# Reading an Antibody Interface on NirD, One Swap at a Time

The target is the nitrite reductase small subunit NirD, possibly one domain of it, and the binder is an antibody Fv.

Target sequence: MWQKVATISEIEEGQAKPVDAGGKPVALFKVEGQFYALDNTCPHRGGPLGEGYLKGTEVTCPWHAWTFDVKTGACQGIPGVKQATFPVKIEGDDVLVDV

Starting design, heavy then light chain: VH: QVQLQQSGADLVRPGASVKLSCTASGFTVDDHTIHWVKQRPEQGLEWIGRIIQGFGQTKYAPKFQDKATLTADTSSNTAYLQLSSLTSEDTAVYYCGRIDDPFSWGQGTTLTVSS VL: DIVMTQSQKLMSTSVGDRVSITCKASQIIFSYGAWYQQKPGQSPKPLIYLTSKRHTGVPDRFTGSGSGTDFTLTINNVQSDDLADYFCLQLYKYPGTFGAGTKLELK

This is the structural model for those sequences.
């Protein structure tokens, strides 16, 4: 189900931000003009990925330095660990995430 | 066994700076975030900031942005909290910690700022 | 900053009782509530993360519940070793913030 989580102006290039997708915490990222979304809760111990360090297409969890590709959810250096991803689309000025 | 050993109690004058240490064993400061927390009597716990040495990343709570400096030294496996321009408001117990399972806090360092 | 409010500053109980300590967040923090225990002269000891998950070594008589803004730590079959201060905290948005604590003492 598509949920409005932000307006385009609320997210700057290179920013990670925790957003509310219809009661689900989602981490929203803007990279090279495109938006990506991951489950906000790091699978390690629940660190909020939307408060993480975004560099390029990689977000680093603020608690334990686990790093995820924001496009695929793949965890760097830890095989078999993948964060859930969600589709993102733009309608007018609205950023929507399908959760 | 994951452990964090903090430096001993310190008594300093207002206006000075101090550097508190937190030495890790059972893990490396390169691979894990070290958090720092302040506790004053009657004020509870306040988050100061965090450091991930292997990623060269630090972040501070806004109220500590101009008060605290976090560093770490991989060769000694030690994280540091430097506090500058000390006042009586900096009198507190300071903890370093790792948010993990098992979660580890150091034993705390008591800092007293007095003339 | 997200304010975490523990309205109960002091609670009196007896060994064997069931006690519930409450905490309210100033805004939605989903399931990012956590609980710490602290005894005099000791560092804080984590109990619960992500609302209801126990840290390793925490007895199962400690349970966490809640969602959104309202969170509860429940201690079943209170033991004398459980007499301590209990703090909630949120781990949703930086900076993480703590409640002022609830002291649990014997009647």
């Amino acid at each position: 189900m598509w949920q409005k989580v932000a307006t385009i102006s609320e997210i700057e290039e290179g920013q990670a931000k925790p957003v509310d997708a219809g009661g689900k915490p989602v981490a929203l990222f803007k990279v090279e003009g495109q938006f990506y979304a991951l489950d906000n809760t790091c699978p390690h111990r629940g660190g909020p990925l939307g408060e993480g360090y975004l560099k390029g297409t990689e977000v680093t969890c603020p608690w334990h330095a686990w790093t995820f590709d924001v496009k695929t959810g793949a965890c760097q250096g830890i095989p078999g660990v993948k964060q859930a991803t969600f589709p993102v689309k733009i309608e007018g000025d609205d950023v929507l995430v399908d959760v | 066994q994951v452990q964090l050993q903090q430096s001993g109690a310190d008594l300093v004058r207002p206006g000075a700076s101090v550097k508190l240490s937190c030495t890790a064993s059972g893990f490396t400061v390169d691979d894990h975030t070290i958090h720092w927390v302040k506790q004053r009597p009657e004020q509870g716990l306040e988050w100061i900031g965090r450091i991930i040495q292997g990623f060269g990343q630090t972040k501070y709570a806004p109220k500590f942005q101009d008060k605290a400096t976090l560093t770490a030294d991989t060769s000694s496996n030690t994280a540091y909290l430097q506090l500058s321009s000390l006042t009586s408001e900096d009198t507190a117990v300071y903890y370093c910690g790792r948010i993990d399972d098992p979660f580890s806090w150091g034993q705390g360092t008591t800092l007293t700022v007095s003339s | 900053d997200i304010v975490m409010t523990q309205s109960q500053k002091l609670m009196s109980t007896s060994v064997g009782d069931r006690v519930s300590i409450t905490c309210k967040a100033s805004q939605i923090i989903f399931s990012y509530g956590a609980w710490y225990q602290q005894k005099p002269g000791q560092s804080p000891k984590p109990l619960i993360y992500l609302t209801s998950k126990r840290h390793t070594g925490v007895p199962d008589r400690f349970t966490g519940s809640g969602s959104g803004t309202d969170f509860t730590l429940t201690i079943n079959n209170v033991q004398s070793d459980d007499l301590a201060d209990y703090f909630c905290l949120q781990l949703y948005k930086y900076p993480g913030t703590f409640g002022a604590g609830t002291k649990l003492e014997l009647k």

Every structure and every binding effect described here is a computed prediction, and nothing has been measured in a laboratory. Binder residues carry the prefix H: or L: and are numbered sequentially along each chain; residues without a prefix belong to the target.

## The second heavy-chain loop, beside Y53

H:Q57 sits in the second heavy-chain loop (CDR-H2), with its side chain against the aromatic ring of Y53. The first design makes the swap H:Q57A, trading a polar amide for a small methyl group. What happens when so much side chain is removed?

The swap is predicted to strengthen binding, and H:A57 joins the working design. The alanine still touches Y53, while H:T33 now rests against P62 and L:Y94 against E51. A polar amide may simply have been of little use beside that ring.

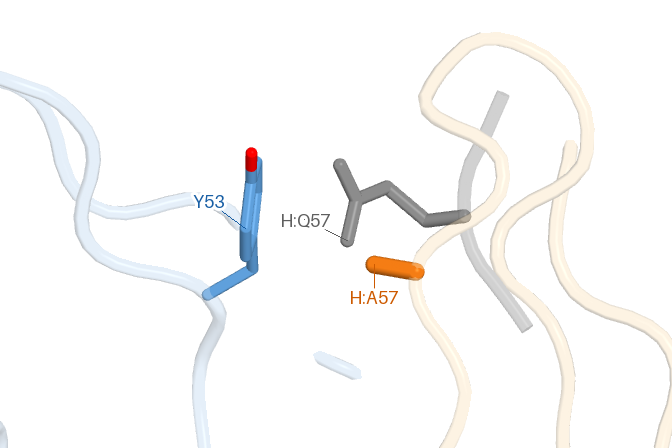
The swap H:Q57A beside Y53 of the target, with the old side chain in gray, the new one in orange and the target in blue. Dashes in these pictures mark polar contacts in a single prediction; the text follows the consensus of the predictions, so the two can differ.

## The light-chain loops and position H:52

The next design combines H:F55Y, L:F30L and L:T56Q. H:F55, in CDR-H2, contacts Y53 and T60. L:F30, in the first light-chain loop (CDR-L1), spreads over D20, G23, K24 and P25. L:T56, in CDR-L2, has no lasting contact. Can the interface absorb all three changes?

The trio is computed to be strongly unfavorable, so the working design stays as it is. The prediction settles on no reliable placement, which leaves no new contacts to read. Losing the aromatic ring at L:30 is a plausible contributor, but the three swaps arrive together and the blame can't be divided.

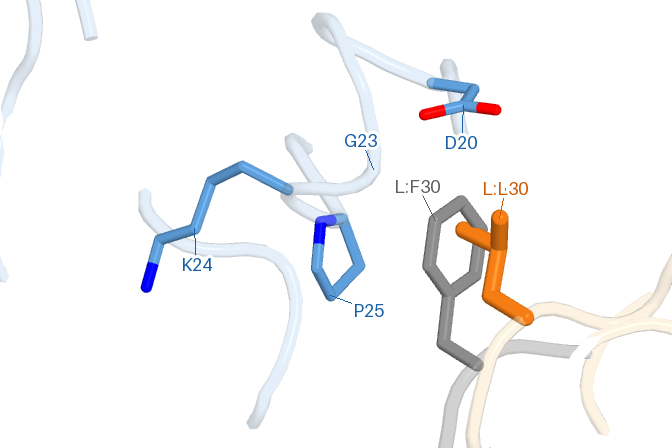
The swap L:F30L near D20, G23, K24 and P25.

Now consider H:D30A, L:Y32I and L:Y94F. H:D30, in CDR-H1, has no steady partner. L:Y32, in CDR-L1, does a great deal: it lies against P25 and P48, and its side chain hydrogen-bonds to N40, to T41 and to the backbone of T41. L:Y94, in CDR-L3, contacts E51 and hydrogen-bonds to it through its own backbone. How much depends on these tyrosines?

This design scores far below the working design, which is kept. Again the model offers no trustworthy bound arrangement. Isoleucine can't make side-chain hydrogen bonds, which may matter at L:32, though the trial doesn't isolate that position.

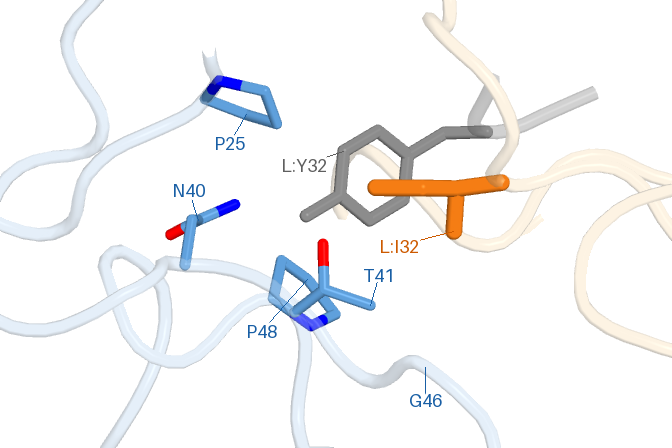
The swap L:Y32I near P25, N40, T41, G46 and P48.

What if H:I52, in CDR-H2, becomes an aromatic residue? The isoleucine only grazes Y53, T60, C61, P62 and A65. The single swap H:I52Y puts a larger ring there.

It is predicted to be tolerated, with no real change in binding, and the isoleucine stays. H:Y52 makes fuller contact with Y53, T60 and A65, but H:T33 lets go of P62 and L:Y94 of E51. Those gains and losses may roughly cancel.

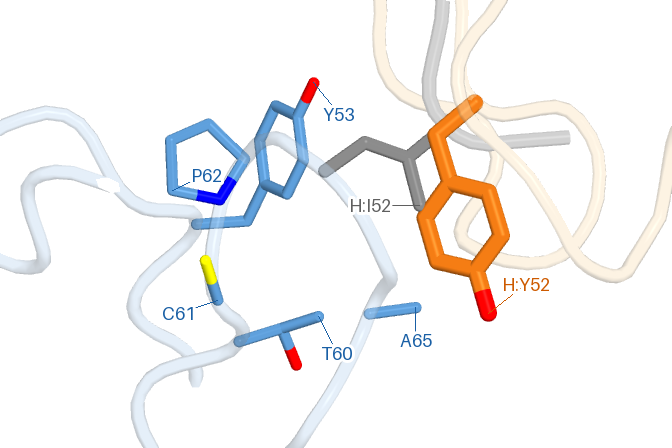
The swap H:I52Y near Y53, T60, C61, P62 and A65.

Three light-chain swaps come next: L:Y32K, L:L91V and L:K93S. L:Y32 holds the contacts described above, while L:L91 and L:K93, both in CDR-L3, rest on W63 and P18 respectively. Could a lysine stand in for the tyrosine while its neighbors shrink?

The combination is predicted to be severely damaging, and the working design is unchanged. No dependable pose emerges. Lysine brings a positive charge but no aromatic ring, which may suit L:32 poorly; the two trimmed residues could also share the cost.

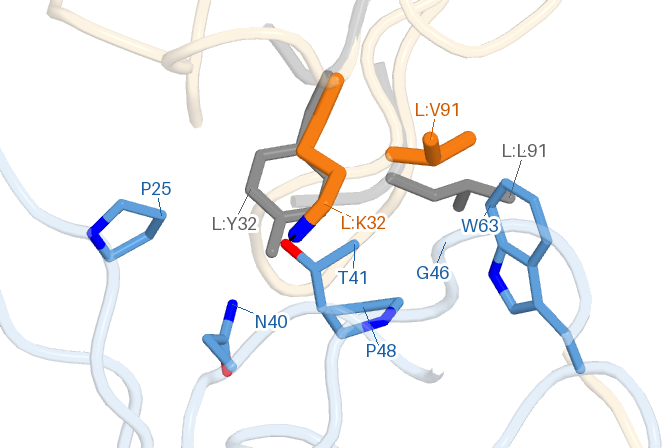
The swaps L:Y32K and L:L91V near P25, N40, T41, G46, P48 and W63.

Another design pairs L:Y32I with L:L50E. L:L50, in CDR-L2, sits against T41 and G46, and the swap replaces its nonpolar side chain with a negatively charged one. Does this pair fare any differently?

It is predicted to weaken binding greatly, and neither swap is kept. With no firm placement, there are no contacts to compare. A charge replacing a greasy contact is one possible cost, and the loss of L:Y32 is another.

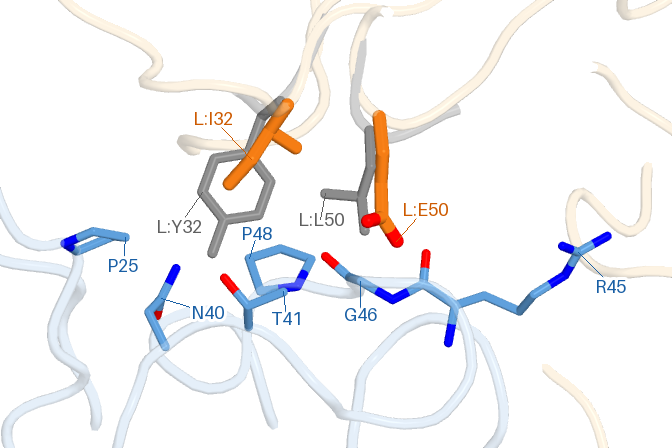
The swaps L:Y32I and L:L50E near P25, N40, T41, R45, G46 and P48.

Suppose H:I52Y returns, this time alongside L:Y32W. Tryptophan is larger than tyrosine and still aromatic, but it can't be expected to keep every one of the tyrosine's hydrogen bonds. Is that a good trade?

The pair scores far above the working design, and both swaps are carried forward. L:W32 now covers P25, N40, T41, P48 and W63, and hydrogen-bonds to the backbone of G46, while the bonds to N40 and T41 disappear. H:Y52 rests on Y53. Because H:I52Y alone changes little, the tryptophan's broader aromatic surface is the likelier source of the gain, though the two may work together.

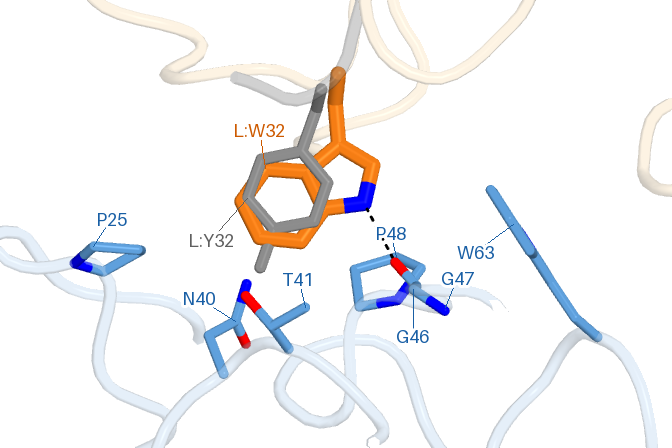
The swap L:Y32W near P25, N40, T41, G46, G47, P48 and W63.

## From H64 across to P18 and E51

The next design carries H:H32Y, L:S31K and L:Y92F. H:H32, in CDR-H1, lies against H64; L:S31, in CDR-L1, has no steady partner; L:Y92, in CDR-L3, rests on P18. Will a new ring, a new charge and a lost hydroxyl add up to anything?

They score level with the working design, which is retained. H:Y32 keeps H64, L:F92 keeps P18, and L:K31 gains a hydrogen bond to T41. The hydroxyl at L:92 seems dispensable, since the ring alone holds the proline.

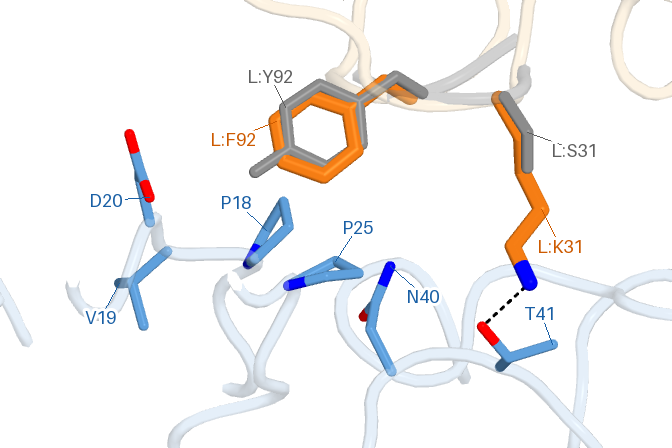
The swaps L:Y92F and L:S31K near P18, V19, D20, P25, N40 and T41.

What do the arginines of the heavy chain contribute? H:R50, in CDR-H2, hydrogen-bonds to the backbone of E51 and lies along Y53. H:R98, in CDR-H3, only skims H64. This design swaps them as H:R50G and H:R98K, and adds L:L50R where the leucine now contacts W63.

Together the swaps are computed to be unfavorable, so none is adopted. L:R50 does well on paper, reaching G46 and its backbone as well as W63, and H:K59 forms a hydrogen bond to the backbone of E51. But H:G50 has no side chain with which to replace the arginine's contacts, a likely part of the loss.

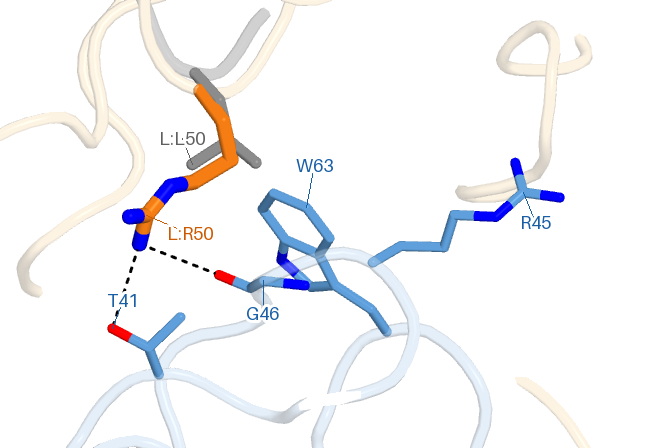
The swap L:L50R near T41, R45, G46 and W63.

## Y53 once more, and position L:32

Is the hydroxyl of H:Y52 needed against Y53? And must H:55, which touches Y53, K55 and T60, be aromatic? One design tests H:Y52F and H:F55V together.

The result is predicted to be tolerated, with binding about the same, and the working design stands. H:F52 still rests on Y53, whereas H:V55 keeps Y53 but loses K55 and T60. The shared contact with Y53 may be enough to hold the balance.

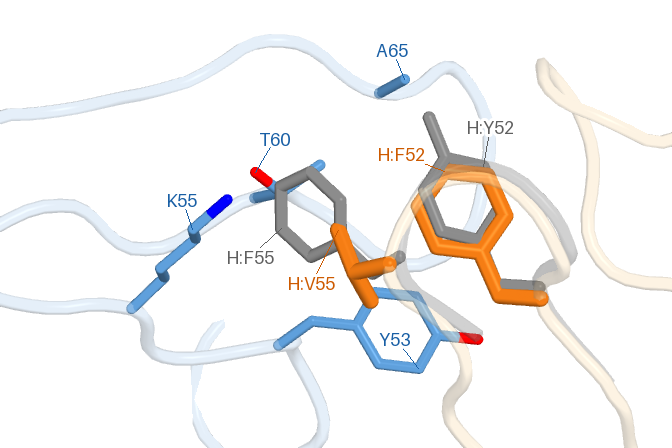
The swaps H:Y52F and H:F55V near Y53, K55, T60 and A65.

A related design joins H:Y52F to H:F55L and L:W32Y, the last of these restoring a tyrosine where the tryptophan spans P25, N40, T41, P48 and W63. Does the tyrosine's hydrogen bonding make up for the smaller ring?

The design falls far below the working design and is set aside. H:F52 and H:L55 both keep good contact with Y53. L:Y32 regains hydrogen bonds to N40 and T41, but gives up P25, W63 and the backbone of G46. The reduced aromatic surface at L:32 is the likeliest cause, though H:F55L isn't excluded.

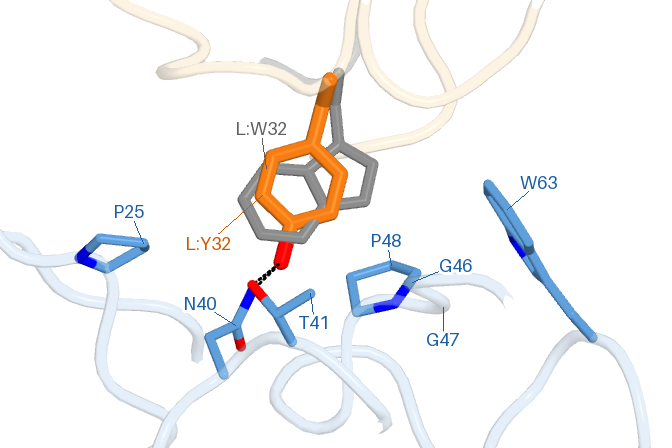
The swap L:W32Y near P25, N40, T41, G46, G47, P48 and W63.

H:A57 is small and touches Y53. Would a large aromatic side chain do more there? The single swap is H:A57Y.

It is predicted to make almost no difference, and the alanine remains. H:Y57 also contacts Y53, but H:R50 no longer lies against that residue. One contact may be replacing another.

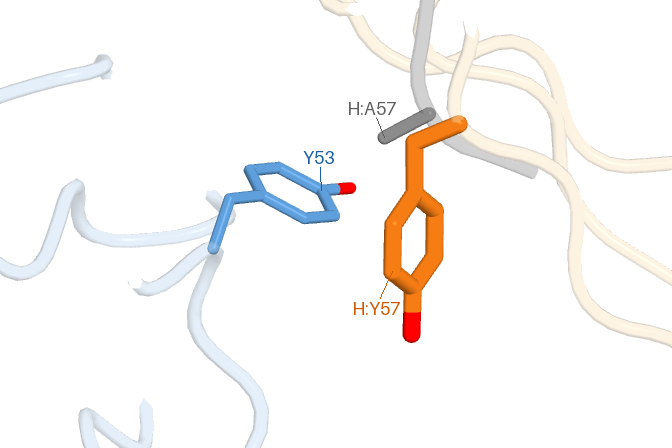
The swap H:A57Y beside Y53.

## The third loops and the first light-chain loop

Consider three milder replacements: H:R50K, H:D100S and L:Y92L. The arginine bonds to the backbone of E51 and touches Y53, H:D100 in CDR-H3 touches W63, and L:Y92 rests on P18. Are near substitutes good enough?

The set is predicted to be highly damaging, and the working design is kept. Yet many contacts survive: H:K50 touches and hydrogen-bonds to Y53, H:S100 keeps W63 and bonds to H64, and L:L92 stays on P18. What goes missing is hydrogen bonding to E51, from both H:R50 and the backbone of L:Y94. That may contribute, but the contacts don't fully explain so large a drop.

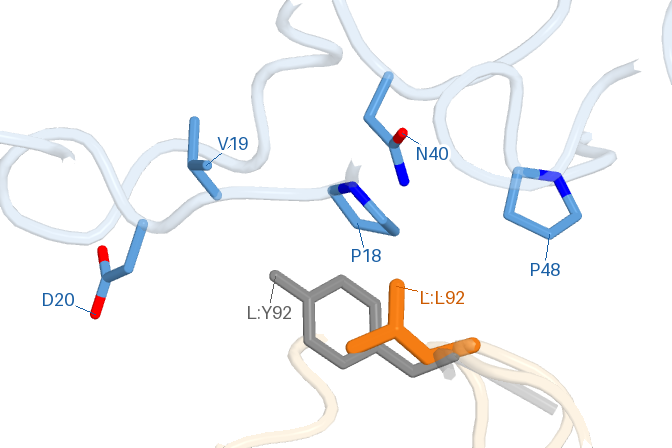
The swap L:Y92L near P18, V19, D20, N40 and P48.

L:L91, in CDR-L3, makes only marginal contact with P48 and W63. If the swap L:L91A removes most of its side chain, does the interface notice?

Hardly: the design scores about level, and the leucine is retained. L:A91 has the same marginal contacts. H:I99 moves onto W63, while H:D100 leaves it and H:T33 loses its bond to the backbone of P62. A side chain with so little contact probably has little to lose.

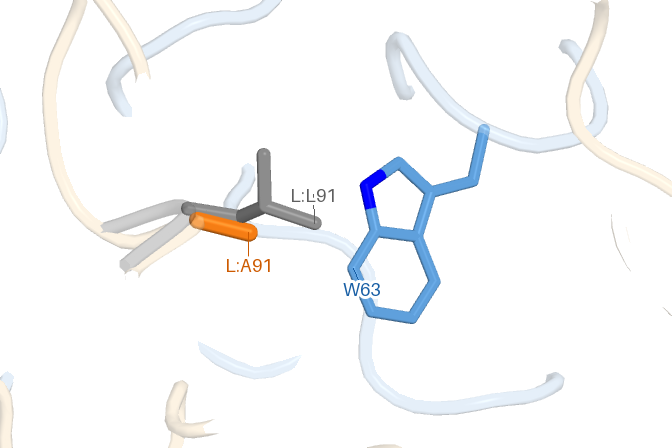
The swap L:L91A near W63.

Another design unites H:Y52F, H:P102G and L:S31K. H:Y52 rests on Y53, H:P102 in CDR-H3 barely meets H64, and L:S31 has no steady contact. Can changes at such quiet positions shift the balance?

The trio is predicted to be advantageous, and all three swaps enter the working design. H:F52 keeps Y53, H:G102 touches nothing steadily, and L:K31 hydrogen-bonds to T41. That new polar link may help, but L:S31K made no clear difference in its earlier combination, so the source of the gain stays open.

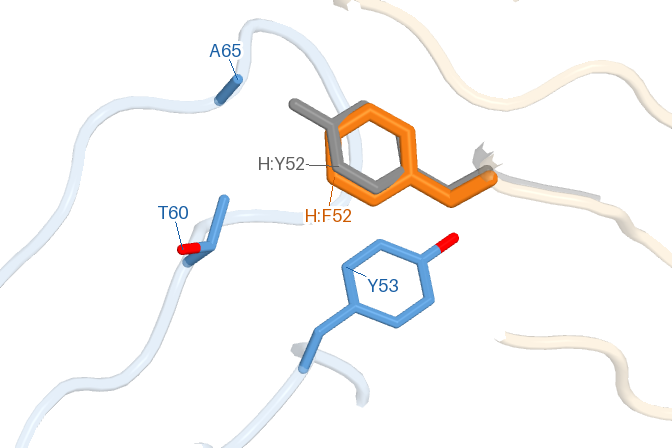
The swap H:Y52F near Y53, T60 and A65.

How particular are the nonpolar light-chain positions about shape? One design makes L:I28L, L:F30L and L:L50M. L:I28 brushes D20, L:F30 covers D20, G23, K24 and P25, and L:L50 contacts W63.

The swaps are computed to be very unfavorable, and none is kept. No credible pose is found. All three new residues are nonpolar, so greasiness alone doesn't appear to suffice; the lost ring at L:30 is a reasonable suspect, not a proven one.

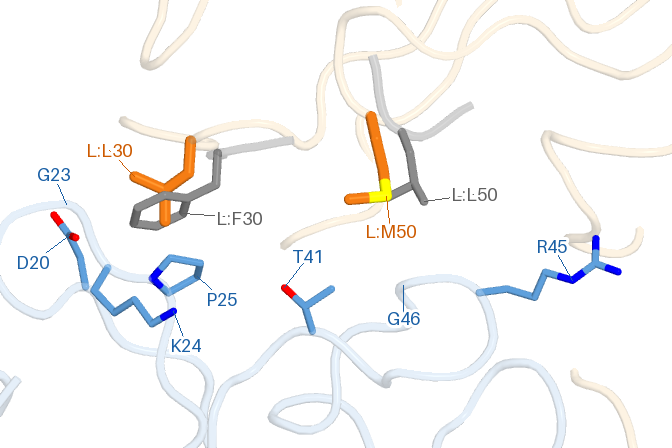
The swaps L:F30L and L:L50M near D20, G23, K24, P25, T41, R45 and G46.

Finally, does H:52 prefer its hydroxyl back? The single swap H:F52Y restores the tyrosine against Y53.

Binding is predicted to be essentially unchanged, and H:F52 stays. Both rings make the same contact with Y53, so the hydroxyl seems to add little.

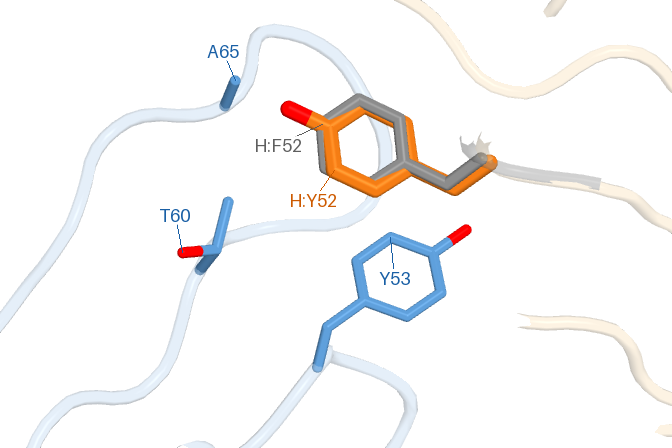
The swap H:F52Y near Y53, T60 and A65.

The best design overall is therefore the one carrying H:I52F, H:Q57A, H:P102G, L:S31K and L:Y32W. It is predicted to bind far better than the starting design.

Final design, heavy then light chain: VH: QVQLQQSGADLVRPGASVKLSCTASGFTVDDHTIHWVKQRPEQGLEWIGRIFQGFGATKYAPKFQDKATLTADTSSNTAYLQLSSLTSEDTAVYYCGRIDDGFSWGQGTTLTVSS VL: DIVMTQSQKLMSTSVGDRVSITCKASQIIFKWGAWYQQKPGQSPKPLIYLTSKRHTGVPDRFTGSGSGTDFTLTINNVQSDDLADYFCLQLYKYPGTFGAGTKLELK

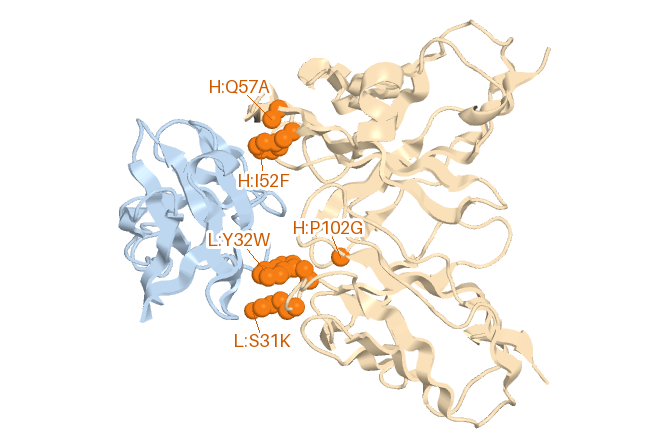
The whole final complex, with the target in pale blue, the binder in pale orange and the side chains that differ from the start as orange spheres.

## What this target wants from a binder

The predictions most clearly favor a large aromatic residue at L:32, where tryptophan spans P25, N40, T41, P48 and W63. Isoleucine, lysine and a return to tyrosine all appear in designs that fall far behind, though always with other swaps.

Around Y53, H:52 accepts phenylalanine or tyrosine equally, and H:57 does as well with alanine as with tyrosine; the original glutamine is less favored. H:55 is less settled: valine is tolerated in one pair, while leucine and tyrosine appear only in failing groups.

It seems wise to keep phenylalanine at L:30 and arginine at H:50, with its link to the backbone of E51. Every design that changes either one is predicted to lose, but neither is tested alone. The same caution covers L:50, where glutamate, arginine and methionine all sit in losing sets. At L:92, an aromatic residue against P18 looks safer than leucine.

H:D101 forms a salt bridge with R45 and is never varied, so its acidic group is best left alone. L:91 has room for change, and a lysine at L:31 can reach T41, with a benefit that remains uncertain.